# Replacements in an antibody Fv against a DUF1707 protein

The target is the DUF1707 domain-containing protein from Candidatus Nealsonbacteria.

Target sequence: MSNLSDAELRQRIKQLEAQGKTGVTDPELDALNRAQTDRLSDEEILSLIKSRPSQGKPIGKLAAAARARNLSF

Starting Fv, numbered sequentially along each chain: VH: EVKLVESGPELKKPGETVKISCKASGFVFTSQEMNWVKQAPGKGLKWMGWIRIGTGKPTYADDFKGRFAFSLETSASTAYLQINNLKNEDTATYFCARLDPEYTGLLYWGQGTTLTVSS VL: DIVMTQAPATLSVTPGDRVSLSCRASQSVDDLLYWYQQKSHESPRLLLKYISLPESGIPSRFSGSGSGSDFTLTINSVEPEDVGMYYCQNEQSIPWTFGGGTKLEIK

This is the structural model for those sequences.
Amino acid sequence: MSNLSDAELRQRIKQLEAQGKTGVTDPELDALNRAQTDRLSDEEILSLIKSRPSQGKPIGKLAAAARARNLSF
Amino acid sequence: EVKLVESGPELKKPGETVKISCKASGFVFTSQEMNWVKQAPGKGLKWMGWIRIGTGKPTYADDFKGRFAFSLETSASTAYLQINNLKNEDTATYFCARLDPEYTGLLYWGQGTTLTVSS
Amino acid sequence: DIVMTQAPATLSVTPGDRVSLSCRASQSVDDLLYWYQQKSHESPRLLLKYISLPESGIPSRFSGSGSGSDFTLTINSVEPEDVGMYYCQNEQSIPWTFGGGTKLEIK
Repeated sequence: MSNLSDAELRQRIKQLEAQGKTGVTDPELDALNRAQTDRLSDEEILSLIKSRPSQGKPIGKLAAAARARNLSF
Repeated sequence: EVKLVESGPELKKPGETVKISCKASGFVFTSQEMNWVKQAPGKGLKWMGWIRIGTGKPTYADDFKGRFAFSLETSASTAYLQINNLKNEDTATYFCARLDPEYTGLLYWGQGTTLTVSS
Repeated sequence: DIVMTQAPATLSVTPGDRVSLSCRASQSVDDLLYWYQQKSHESPRLLLKYISLPESGIPSRFSGSGSGSDFTLTINSVEPEDVGMYYCQNEQSIPWTFGGGTKLEIK
């Protein structure tokens, strides 16, 4: 997981999602989602949590990462 | 199919201990939190806290610091709520719940465990 | 702690009525405001995410509005199956808090 480039992570996530998988039910997709958010700074996570809901965009992975880091938002 | 199945109803006396289980199936049981929610008879919903599934680290709302303990049995995909030194005010239905991993919000709920504490 | 206040406590309505349920937060919850329905003897059901975004399978008669600290759930044309309790919830900060609920009943 940690050895993949950002592009490789996105591509593998996209492949699994195209198969109808979610991070709720698929261990690989769950691990890839965590690896992706692990690469974001605290500031990037908080900024996206603030901006994405008004666009109707998901924040679940970001919120989970923030909770794991004990960030307030 | 993803679901949360809680243990059956409990009838207890003050001073006793209860342990409620919540078995997850169809979930990846290695990430996010299991939440616990209390609903006293005829009352609203009250968030009790969560346990982080990856680490087993609990977080309690202030009213539930002390007699309440969250735990996990990861090999059985099961979370537990233990209540020690039971009091009449612990009479309630206790739900386990998990967030929508995409949009948050408590999307997946157990069926609830009814606890009655009476002398 | 963020206090969520719901009003009215009870709505008694006729099928077909348009109804509005109020939810107010003691401080801003940004867009992290969620609505739940709970029918008698059931678990809560997530209705709306981010103030106004319906969960999958929620009938279009349910809509949400508001911002910051003042929110409304609207049921455009109440149906008999809508009887139950409605709760708003803050996910902006822990402890996560629910409103006291509004009971919807049919006359």

All structures and binding effects described here are computed predictions rather than measurements.

## Mutant 1

Q: Up, down, or flat: predicted binding after VH p.Tyr103Trp / VL p.Leu32Arg?

A: Up. In CDR-H3, Tyr103 rests against target Lys57 and Pro58, while the larger tryptophan also reaches Pro53, Gly56 and Ile59. VL Arg32 keeps leucine's contact with target Phe73, though VL Tyr50 loses target Lys57 and VL Asp31 loses target Pro53. The broader ring plausibly helps, but neither replacement is tested alone. This mutant becomes the incumbent, the best design so far.

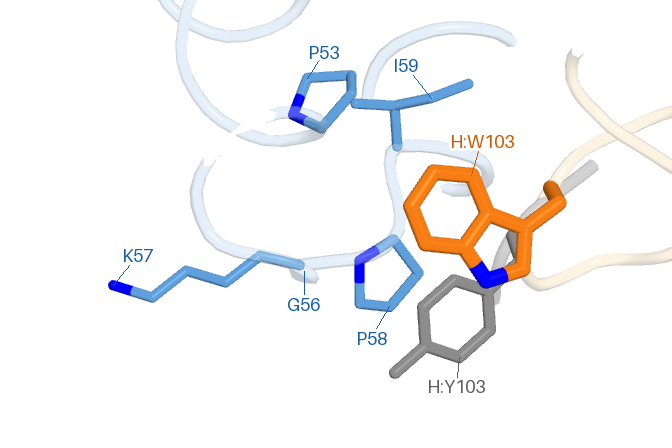
VH p.Tyr103Trp, with the old side chain gray, the new one orange, and target Pro53 and Gly56 to Ile59 blue. Here and below, any dashes link polar atoms that lie close in one sampled model; the discussion ignores those that don't recur across predictions.

## Mutant 2

Q: Is VH p.Glu33Tyr / p.Arg52Val tolerated without loss of predicted affinity?

A: No, much is lost, and the incumbent stays. VH Glu33 forms a salt bridge with target Arg67, whose backbone accepts a hydrogen bond from VH Arg52. Tyrosine lacks the charge and valine's side chain cannot donate that bond. These losses may explain the fall, but the mutant cannot be placed reliably on the target.

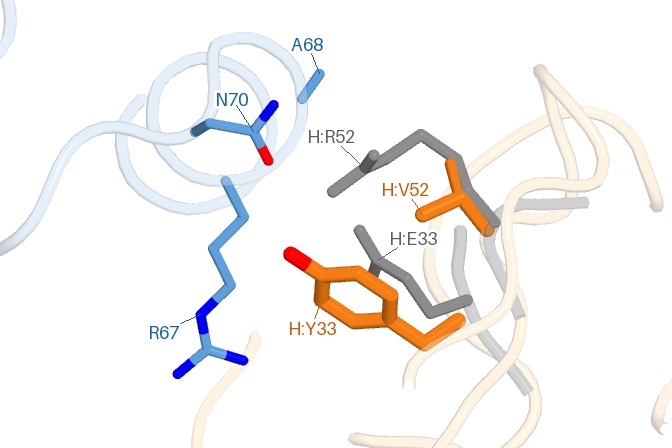
VH p.Glu33Tyr / p.Arg52Val beside target Arg67, Ala68 and Asn70.

## Mutant 3

Q: Suppose VH p.Trp103Tyr / VL p.Gln92Ile were present. Would the Fv be a poorer predicted binder?

A: Yes, a poorer one, so the pair is dropped. Of tryptophan's target contacts, VH Tyr103 keeps only Pro58. VL Ile92, like glutamine, only grazes target Phe73. VL Arg32 loses that ring, while VL Asp31 regains target Pro53. The result fits a preference for tryptophan at VH 103 without isolating it.

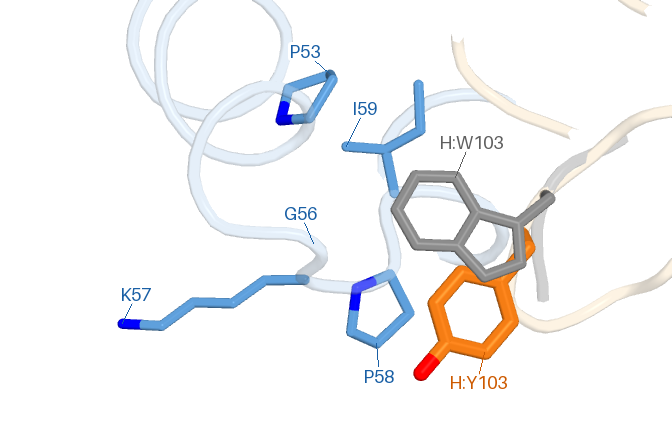
VH p.Trp103Tyr beside target Pro53 and Gly56 to Ile59.

## Mutant 4

Q: Does VH p.Pro101Gln hurt predicted binding?

A: Yes, badly, and the incumbent stays. Pro101 in CDR-H3 lies against target Val24, and the mutant yields no dependable model of the complex. Proline restricts the backbone, so this version of the loop may rely on its stiffness, although no contacts are available to confirm that.

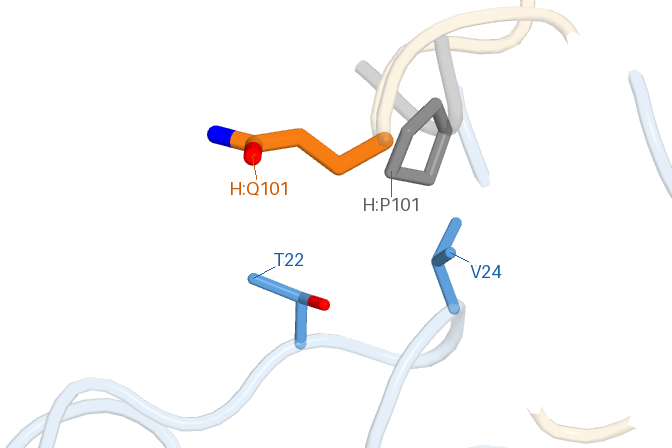
VH p.Pro101Gln beside target Thr22 and Val24.

## Mutant 5

Q: For predicted binding, is VH p.Phe27Tyr / VL p.Tyr50Ile an upgrade or a downgrade?

A: Neither; it is a sideways move and is not kept. Either ring at VH 27 in CDR-H1 sits against target Val24. In CDR-L2, Ile50 only brushes target Pro53 and Ile59, where tyrosine packs closely. VH Trp103 loses target Ile59 while VH Leu99 gains target Arg67, so the changes may offset each other.

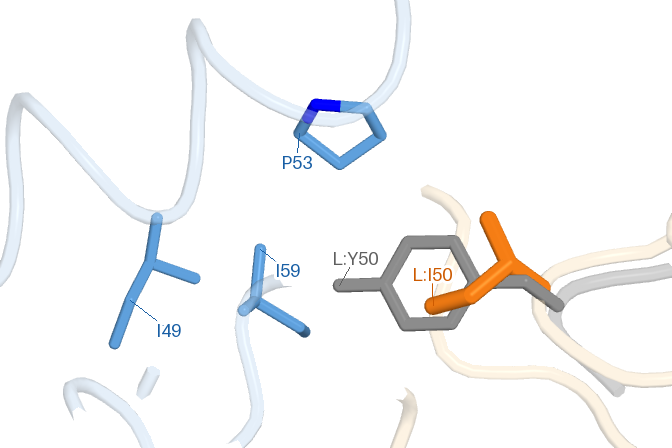
VL p.Tyr50Ile beside target Ile49, Pro53 and Ile59.

## Mutant 6

Q: Were the Fv to carry VH p.Thr104Ile / VL p.Tyr50Phe, how would it fare relative to the incumbent?

A: Far worse, by prediction, so neither is kept. Ile104 in CDR-H3 skims the same target residues as threonine, and VL Phe50 still meets target Pro53 and Ile59. VH Glu102 and Trp103 lose target Pro58 and Ile59, respectively, while VH Thr30 gains a hydrogen bond to target Asp30. Both replacements remove a hydroxyl, but the contacts do not explain so large a fall.

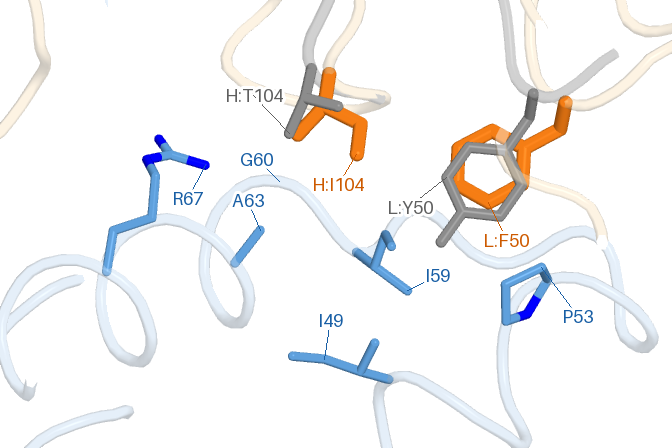
VH p.Thr104Ile / VL p.Tyr50Phe with target residues including Pro53, Ile59, Ala63 and Arg67.

## Mutant 7

Q: Up, down, or flat: predicted binding after VH p.Arg52Asn?

A: Flat, and the incumbent stays. The shorter asparagine in CDR-H2 gives up arginine's hydrogen bond to the target Arg67 backbone and scarcely reaches target Ala68. Those contacts appear dispensable, which points suspicion in mutant 2 toward the loss of VH Glu33, although valine at VH 52 may carry its own cost.

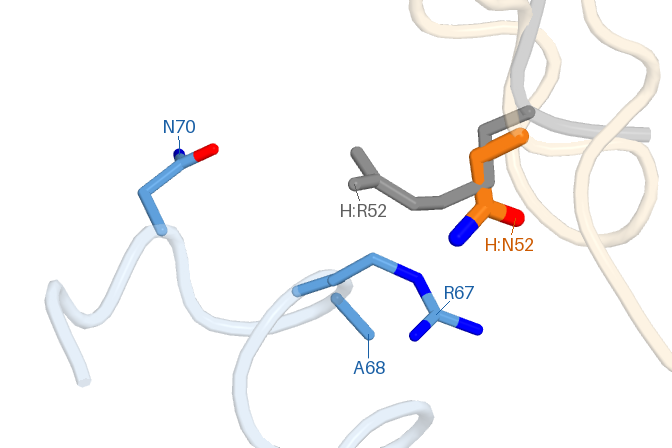
VH p.Arg52Asn beside target Arg67, Ala68 and Asn70.

## Mutant 8

Q: Is VH p.Thr104Asp tolerated without loss of predicted affinity?

A: Yes, and predicted affinity even improves. Threonine only skims target Ile59, Gly60, Ala63 and Arg67, whereas aspartate forms a salt bridge with Arg67. VL Gln92 also gains a hydrogen bond to the target Phe73 backbone. These gains seem to outweigh the new closeness of two positive charges, VL Arg32 and target Arg67. This mutant becomes the incumbent.

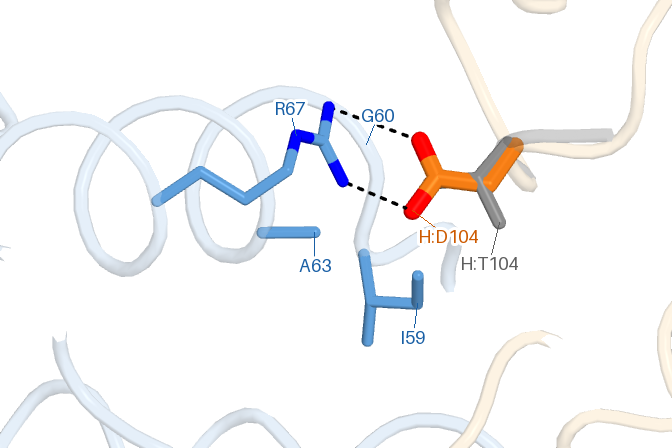
VH p.Thr104Asp beside target Ile59, Gly60, Ala63 and Arg67.

## Mutant 9

Q: Suppose VH p.Arg52Asn / p.Pro101Gln were present. Would the Fv be a poorer predicted binder?

A: No, a better one, and both join the incumbent. VH Asn52 again gives up the bond to target Arg67, while VH Gln101 keeps proline's contact with target Val24 and adds Gly23. Taken singly earlier, the first is neutral and the second very harmful. Glutamine's effect therefore seems to depend on VH Asn52, the newly present VH Asp104, or both.

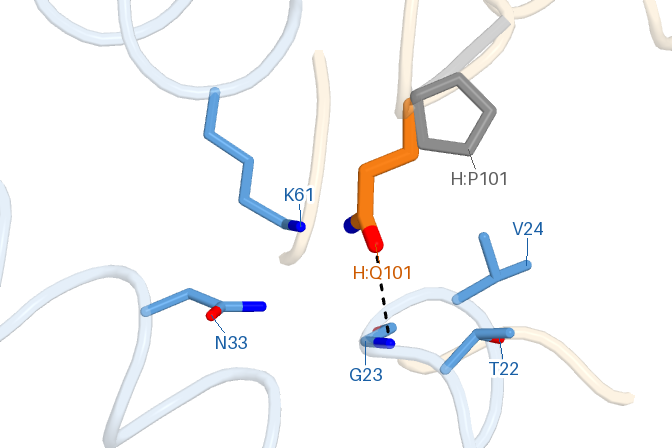
VH p.Pro101Gln with target residues including Gly23, Val24 and Lys61.

## Mutant 10

Q: Does VL p.Arg32Met / p.Tyr50Asn hurt predicted binding?

A: Yes, severely, and the incumbent stays. VL 32 trades target Phe73 for Ile59, and the small, polar VL Asn50 loses tyrosine's hold on target Pro53 and Ile59. VH Trp103 also loses target Pro53, while VH Glu102 leaves target Pro58 and nears the like-charged target Glu17. Poorer coverage of this nonpolar patch is a plausible cause.

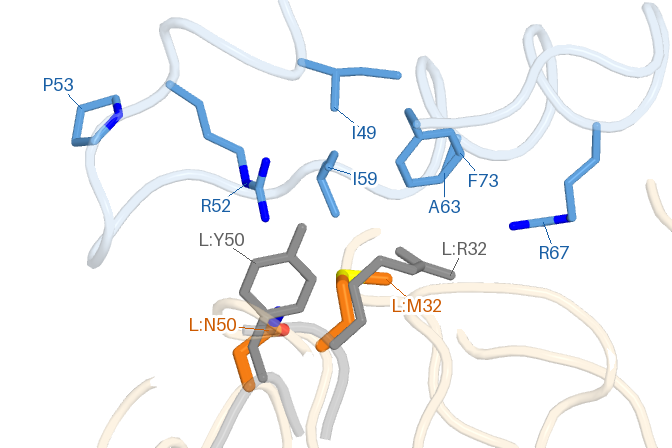
VL p.Arg32Met / p.Tyr50Asn with target residues including Pro53, Ile59 and Phe73.

## Mutant 11

Q: For predicted binding, is VH p.Asn52Ser / p.Leu99Pro an upgrade or a downgrade?

A: A large downgrade, and it is discarded. VH 52 and 99 lose their faint contacts with target Ala68 and Arg67. Further along CDR-H3, Gln101, Glu102 and Trp103 lose target Val24, Pro58 and Pro53, respectively, suggesting that proline distorts the loop. New hydrogen bonds from VH Thr30 and Ser31 to target Asp30 do not compensate.

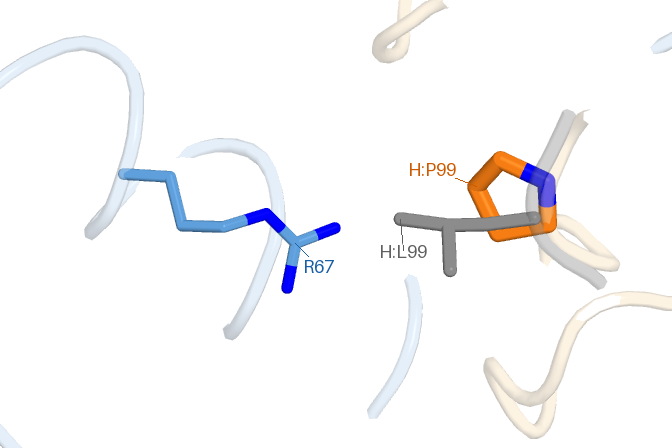
VH p.Leu99Pro beside target Arg67.

## Mutant 12

Q: Were the Fv to carry VH p.Gly26Glu / p.Leu99Tyr, how would it fare relative to the incumbent?

A: Worse, by prediction, so neither is kept. Glu26 in CDR-H1, like glycine, only grazes target Val24 and Thr25. VH Tyr99 meets target Arg67 more fully than leucine does, VH Thr30 and Ser31 bond to target Asp30, and VH Ser31 reaches target Arg34. These added contacts leave the decline unexplained.

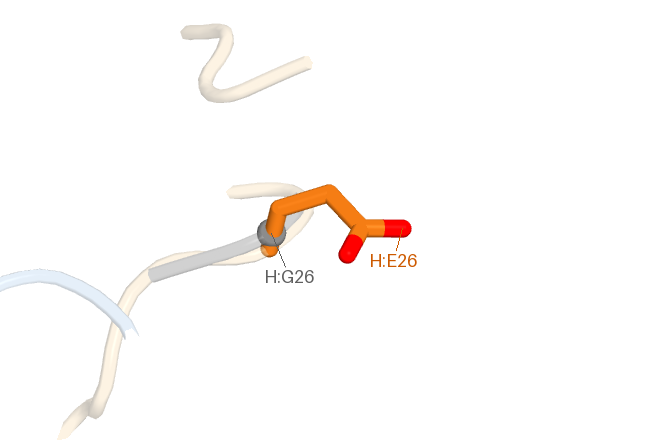
VH p.Gly26Glu, with no target residue near enough to be drawn.

## Mutant 13

Q: Up, down, or flat: predicted binding after VH p.Val28Phe / p.Asp104Phe?

A: Sharply down, and the incumbent stays. Val28 in CDR-H1 nestles against target Val24 to Pro27 and Asp30, with a backbone hydrogen bond to Val24. Phenylalanine may be too bulky there, and at VH 104 it cannot form the salt bridge to target Arg67. No reliable bound structure emerges, and either replacement could be responsible.

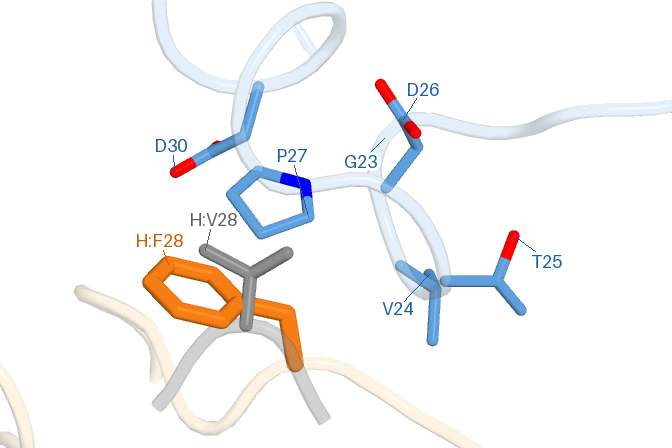
VH p.Val28Phe beside target Gly23 to Pro27 and Asp30.

## Mutant 14

Q: Is VH p.Asn52Pro / p.Tyr108Arg tolerated without loss of predicted affinity?

A: No, the loss is large, and the pair is dropped. VH 52 and 108 lose only slight contacts with target Ala68 and Val24, and VH Gln101 gains a hydrogen bond to the target Val24 backbone. The contacts explain little; proline in CDR-H2 or a new charge at the base of CDR-H3 might disturb loop shape.

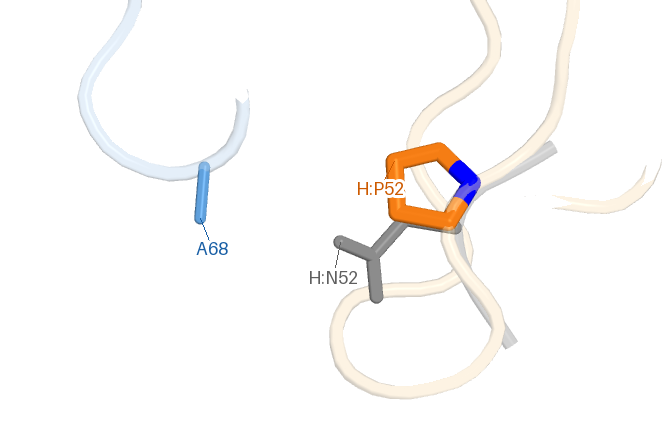
VH p.Asn52Pro beside target Ala68.

## Mutant 15

Q: Suppose VH p.Ser31Lys / p.Asp104Asn were present. Would the Fv be a poorer predicted binder?

A: Yes, a much poorer one, and the incumbent stays. Lys31 in CDR-H1 lies against target Asp30, which serine only brushes. VH Asn104 loses the salt bridge to target Arg67, and VL Gln92 loses its bond to target Phe73. Asparagine resembles aspartate without the charge, so charge probably matters here, though lysine may share the blame.

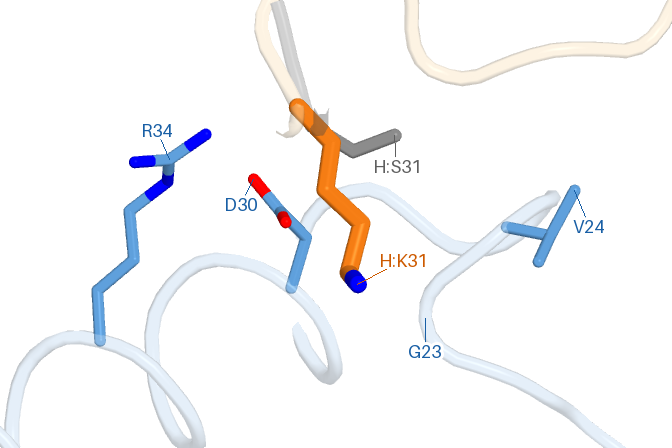
VH p.Ser31Lys beside target Gly23, Val24, Asp30 and Arg34.

## The best design

Mutant 9 is the overall best, with far better predicted binding than the start and a confidently modelled interface. It carries VH p.Arg52Asn / p.Pro101Gln / p.Tyr103Trp / p.Thr104Asp and VL p.Leu32Arg.

Final sequence: VH: EVKLVESGPELKKPGETVKISCKASGFVFTSQEMNWVKQAPGKGLKWMGWINIGTGKPTYADDFKGRFAFSLETSASTAYLQINNLKNEDTATYFCARLDQEWDGLLYWGQGTTLTVSS VL: DIVMTQAPATLSVTPGDRVSLSCRASQSVDDRLYWYQQKSHESPRLLLKYISLPESGIPSRFSGSGSGSDFTLTINSVEPEDVGMYYCQNEQSIPWTFGGGTKLEIK

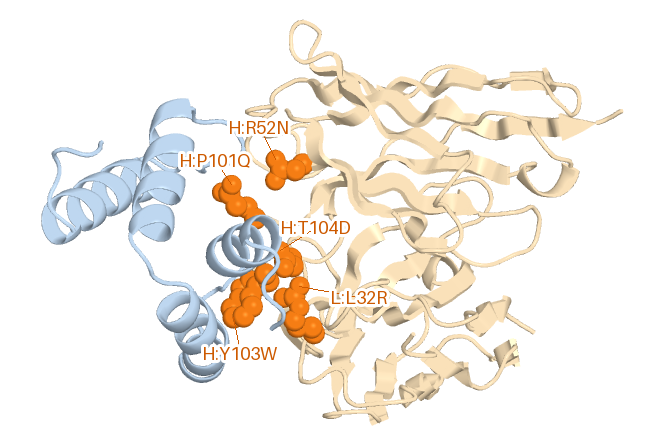
The final complex, with the target pale blue, the Fv pale orange and side chains that differ from the start as orange spheres.

## What this target wants

The predictions favor negative charge around target Arg67, supplied by VH Glu33 and Asp104, with VH Trp50 packed alongside. Aspartate at VH 104 is the only gain shown by a single replacement.

They also favor broad nonpolar surfaces over target Pro53 and Gly56 to Ile59: tryptophan at VH 103, supported by VL Tyr50. At target Val24, the favored arrangement is an aromatic ring at VH 27, a compact valine at VH 28, and glutamine at VH 101 when accompanied by VH Asn52 and Asp104.

Completing the modelled interface, VH Glu102 pairs its backbone with target Ile59 and Gly60 and its charge with target Lys61. VL Asp30 bridges to target Lys50, and VL Arg32 and Gln92 hold target Phe73.

Largely on the evidence of paired replacements, the predictions disfavor removing the acids at VH 33 or 104, adding bulk at VH 28, placing proline at VH 52 or 99, and putting a small polar side chain at VL 50.